The target was an S-protein homolog from Striga.

Target sequence: MLRATNILYLTSFFLLFSSLFYRGESCFFTTKVIVNFVNYLPQNDSKPLYVYCASKDDNLGNHTLAAYGDSWGFNFCPIPFTTLFYCDLNWGELFMSLHAYDAKWIYNPCDIYAQKIECTWNVVDAGANLPGGEYHPWEAYQ

Starting minibinder: NILEEFEERFSDENLDRFAEERFAELGPGEINHDSLAAILEEFQARMMAFYLENIGSLSPEEAAELRALAQRAFRKLHQKLVERLREAQ

Every structure and binding outcome here was computed, and nothing was measured.

## Step 1: A37G + L52H + R67Y + Q71R

The A37G + L52H + R67Y + Q71R variant sharply reduced predicted binding relative to the starting design, the initial baseline. On the binder's third helix, A37 had rested against target F81 and L52 had grazed target L10. On its fourth, R67 had lain against target F28 and Q71 had hydrogen-bonded to the target's C27 backbone. The variant could not be placed reliably, so its contacts were unknown and no single substitution could be blamed.

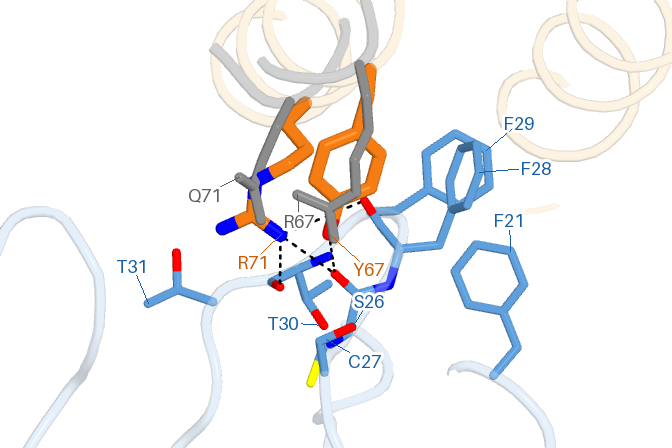
Binder Q71R and R67Y near target C27, F28 and F29, with old side chains in gray, new ones in orange and target residues in blue. Throughout, dashed lines are the polar contacts of just the one model drawn; the text counts only contacts that most of the models share.

## Step 2: M48L + R67K + R86Y + Q89P

Modelled binding after M48L + R67K + R86Y + Q89P deteriorated badly. Binder M48 had reached target F14, F28 and F29, with R67 also on F28. At the binder's C-terminus, R86 had hydrogen-bonded to the target's I106 backbone and leaned on I106 and Y107, while Q89 touched I106. No trustworthy arrangement emerged; disturbing both ends of the interface may have been too much.

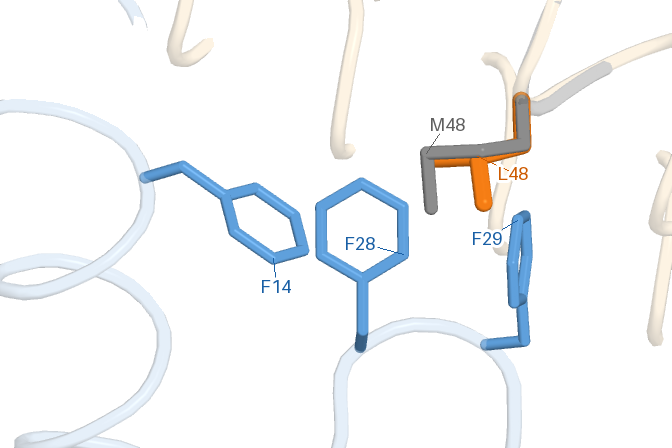
Binder M48L beside target F14, F28 and F29, with the variant overlaid on the earlier pose.

## Step 3: A37P + M48K + L81F + V82I

The outcome of A37P + M48K + L81F + V82I was a predicted loss of binding. Binder positions 37, 81 and 82 all kept contact with target F81, and I82 added target I106. Binder K48 kept target F29 but traded F14 and F28 for F17. A charge among phenylalanines and a proline within the third helix were both plausible liabilities, though neither was tested alone.

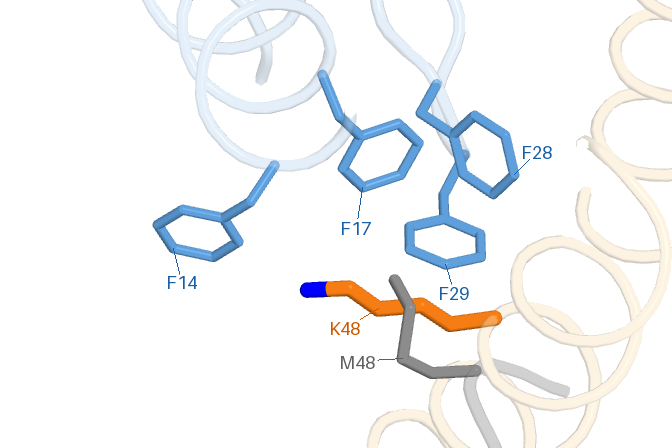
Binder M48K among target F14, F17, F28 and F29.

## Step 4: H78A

Taken on its own, H78A appeared to strongly disfavor binding in the prediction. Binder H78, on the fourth helix, had sat against target P80 and F81, and with alanine there the complex had no dependable geometry. Proline and phenylalanine both offer good surfaces for a ring, which a methyl group probably could not cover.

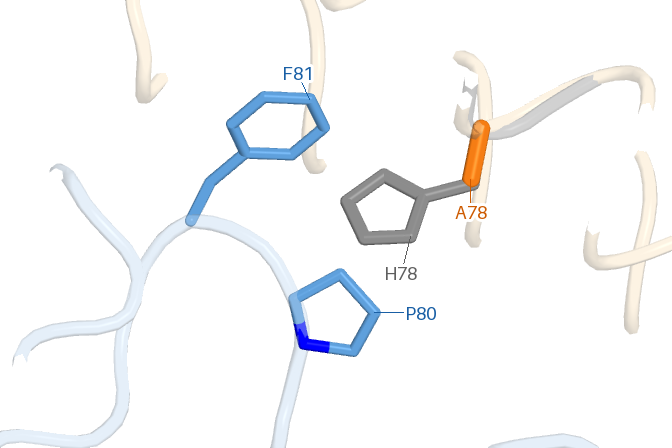
Binder H78A beside target P80 and F81, with the variant overlaid on the earlier pose.

## Step 5: Q71V

The Q71V variant's predicted grip was about as tight as before. The binder gave up its hydrogen bond to the target's C27 backbone, and valine settled against target F28. Binder R75 gained a bond to the target's F29 backbone, while R86 lost its packing with target I106. These exchanges may have balanced out, and the baseline kept Q71.

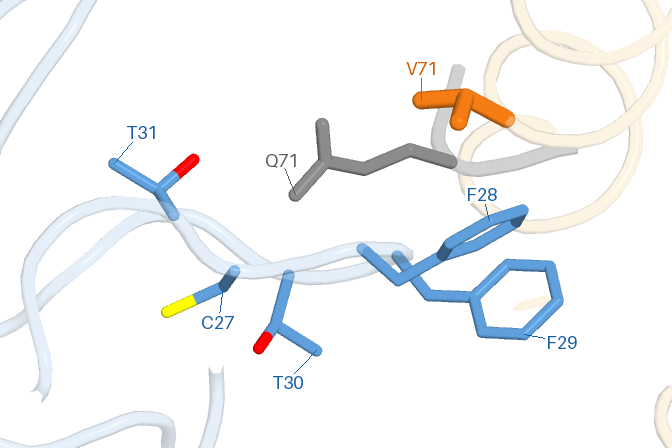
Binder Q71V beside target C27, F28 and F29.

## Step 6: R75Y

The R75Y variant was predicted to bind about as tightly as the baseline. Binder R75, on the fourth helix, had hydrogen-bonded to target T31 and the A114 backbone, whereas tyrosine made no lasting contact. Those bonds evidently contributed little, perhaps because water could satisfy the same groups. The substitution was not kept.

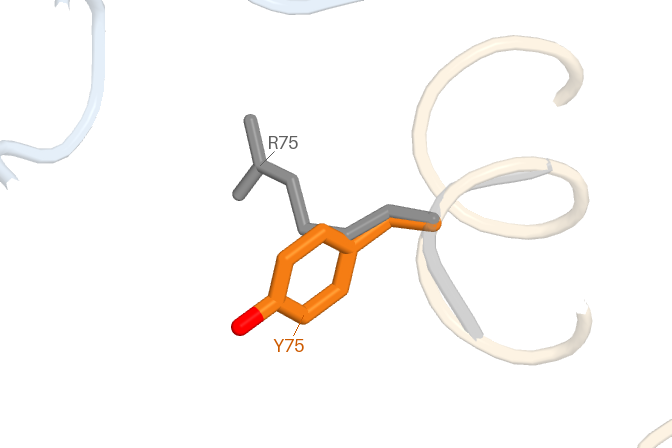
Binder R75Y, with the old binder overlaid on the new pose and no target residue near enough to draw.

## Step 7: I55V

I55V did essentially nothing to predicted binding. Neither side chain at this third-helix position of the binder engaged the target consistently, so removing a methyl group had little to disturb. The baseline was unchanged.

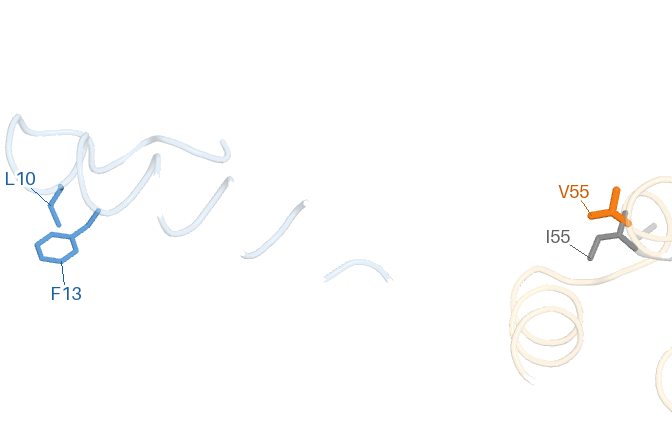
Binder I55V with target L10 and F13.

## Step 8: A63T + F74I + L81R + R86K

After A63T + F74I + L81R + R86K, computed binding fell steeply. Along the binder's fourth helix, A63 had made no regular contact, but F74 had spanned target F29, T30 and P80, L81 had met target F81, and R86 had held target I106 and Y107. The variant found no convincing placement. Losing a ring, putting a charge beside a phenylalanine or shortening the arginine could each have contributed.

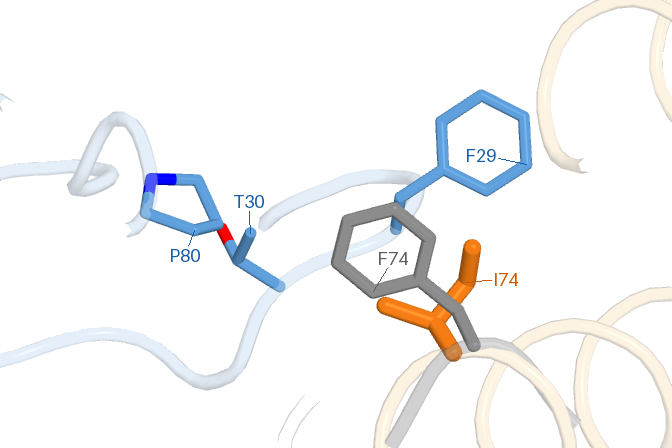
Binder F74I near target F29, T30 and P80, with the variant overlaid on the earlier pose.

## Step 9: M48A + Y51H + L52Y + L81Q

The result of M48A + Y51H + L52Y + L81Q was a large predicted loss of binding. Binder A48 retained target F14 but no longer reached F28 or F29, and H51 lost the tyrosine's contact with F28. Binder Y52 found no stable partner, Q81 still touched target F81, and the binder shifted on the target. Thinner hydrophobic cover over target F28 and F29 was a likely cause, although the substitutions could not be separated.

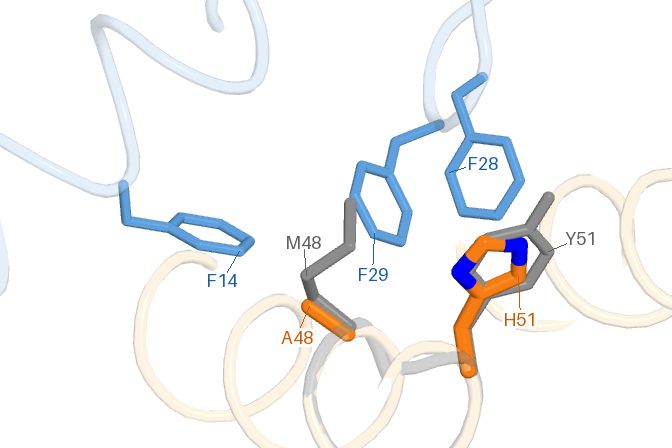
Binder M48A and Y51H near target F14, F28 and F29, with the old binder overlaid on the new pose.

## Step 10: F74H

By itself, F74H appeared to favor binding in the model. The binder's phenylalanine had touched target F29, T30 and P80, while histidine kept only F29, so the contacts did not explain the gain. A smaller, more polar ring may simply have fitted this spot better. The variant became the baseline.

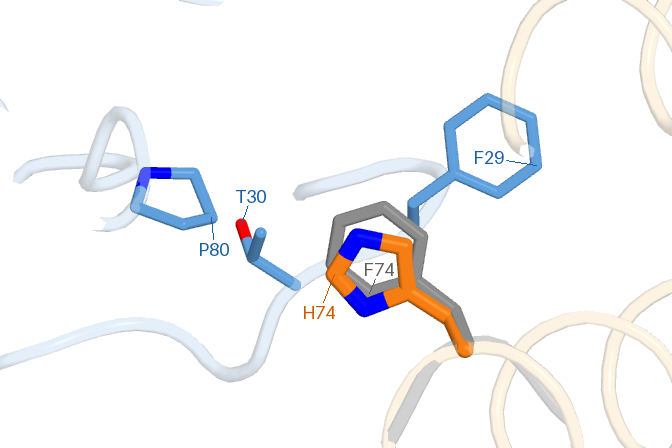
Binder F74H near target F29, T30 and P80, with the old binder overlaid on the new pose.

## Step 11: A37L

With A37L, the modelled grip was no tighter or looser than the new baseline's. Binder L37 added target P80 to alanine's contact with F81; binder A70 also met target F29, and R75 bonded to the target's A114 backbone. However, binder H33 lost its bond to the target's K104 backbone, and H78 left target P80. The extra bulk seemed only to redistribute contacts, and it was not adopted.

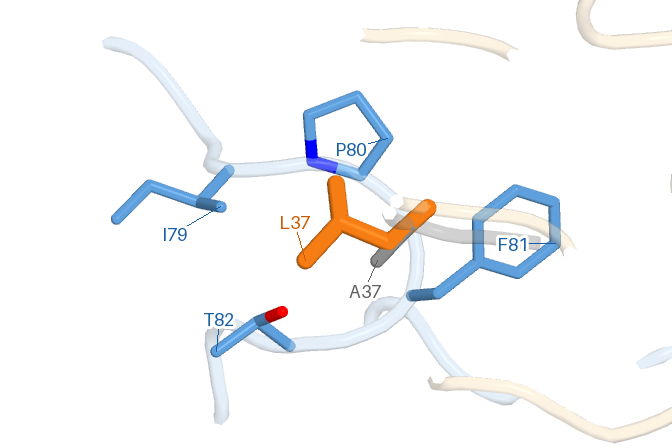
Binder A37L beside target P80 and F81.

## Step 12: Q44H

The Q44H variant matched the baseline closely in predicted binding. Both side chains lay against target F29 from the binder's third helix. Binder R67 gained a bond to the target's F28 backbone, and A70 and H74 picked up target F29 and T30 respectively, while H78 lost target P80. A ring brought no evident advantage, so Q44 stayed.

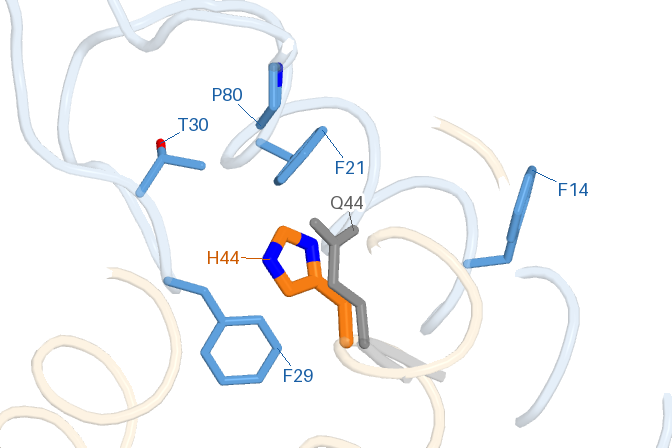
Binder Q44H near target F29, T30 and P80.

## Step 13: R67Q

R67Q improved predicted binding. In the baseline, binder R67 had hydrogen-bonded to target S26 and the C27 backbone while lying against F28. Glutamine kept the F28 packing and bonded to that residue's backbone instead. A shorter, neutral amide, able both to donate and to accept hydrogen bonds, may have suited this loop at less cost in flexibility. It was carried forward.

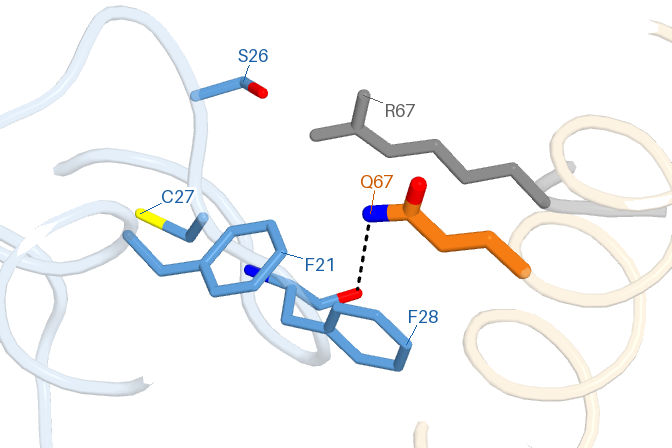
Binder R67Q beside target S26, C27 and F28.

## Step 14: H33F + S35T + H78Y + L85Y

Predicted binding after H33F + S35T + H78Y + L85Y improved. Binder F33 lost histidine's bond to the target's K104 backbone, but kept target F81 and K104 and added I106. Binder Y78 preserved contact with target P80 and F81, Y85 replaced leucine against target I106, and position 35 stayed off the interface. Binder V82 also gained target I106, and Q67 bonded to the target's C27 backbone. Larger aromatics plausibly covered the greasy patch more fully, though none could be credited individually. All four entered the baseline.

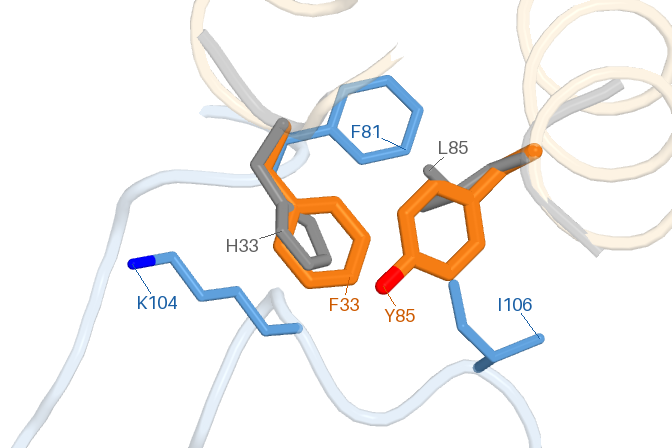
Binder H33F and L85Y near target F81, K104 and I106, with the old binder overlaid on the new pose.

## Step 15: L36V

The outcome of L36V was a severe loss of predicted binding. Valine still touched target F81 from the binder's third helix, as leucine had, so the contacts did not account for the drop. Being shorter and beta-branched, it may have filled the space less snugly or weakened the helix.

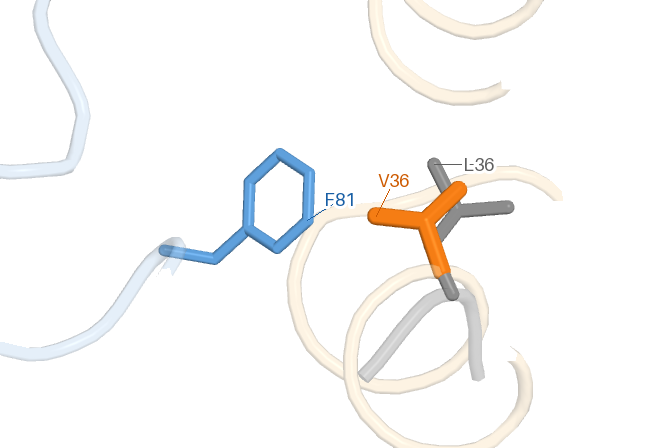
Binder L36V beside target F81.

## Step 16: L40G + E41D + Y78V + L81K

Taken together, L40G + E41D + Y78V + L81K appeared to heavily disfavor binding in the model. Binder L40 had contacted target P80, Y78 both P80 and F81, and L81 F81, while E41 had no regular partner. The variant could not be positioned with any certainty. Stripping hydrophobic bulk from this patch was a likely cause, consistent with H78A, though glycine and aspartate could also have destabilized the third helix.

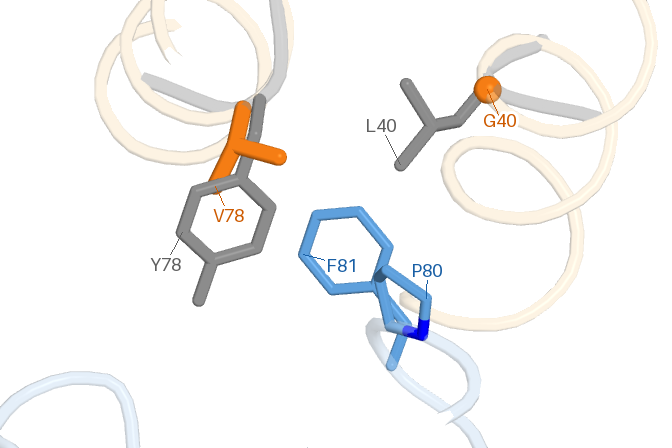
Binder Y78V and L40G near target P80 and F81, with the variant overlaid on the earlier pose.

## The resulting design

The best design came from step 14 and carried H33F + S35T + R67Q + F74H + H78Y + L85Y. It was predicted to bind far better than the start, with a confidently modelled interface.

Final sequence: NILEEFEERFSDENLDRFAEERFAELGPGEINFDTLAAILEEFQARMMAFYLENIGSLSPEEAAELQALAQRAHRKLYQKLVERYREAQ

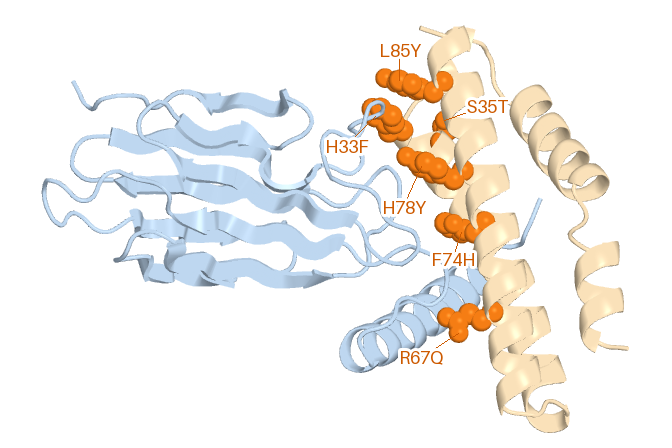
The final complex, with the target in pale blue, the binder in pale orange and side chains differing from the start as orange spheres.

## What the target wanted

The predictions favored hydrophobic cover of the target's loops by the binder's third and fourth helices. Around target P80 and F81, the clearest preferences were for leucine over valine at binder position 36 and a ring at 78, supported by nonpolar F33, A37, L40, L81 and V82. Binder F33, V82 and Y85 extended this surface to target I106, where R86 added a backbone hydrogen bond.

Around target F28 and F29, the favored design used binder M47, M48 and Y51 for packing, with histidine preferred to phenylalanine at 74 and glutamine to arginine at 67. Binder positions 37, 44, 55, 71 and 75 each tolerated a lone substitution without benefit.

The predictions argued most directly against shrinking binder residues 36 or 78. Charges facing the target's phenylalanines, and glycine or proline within the helices, also looked worth avoiding, although those were tested only in combination.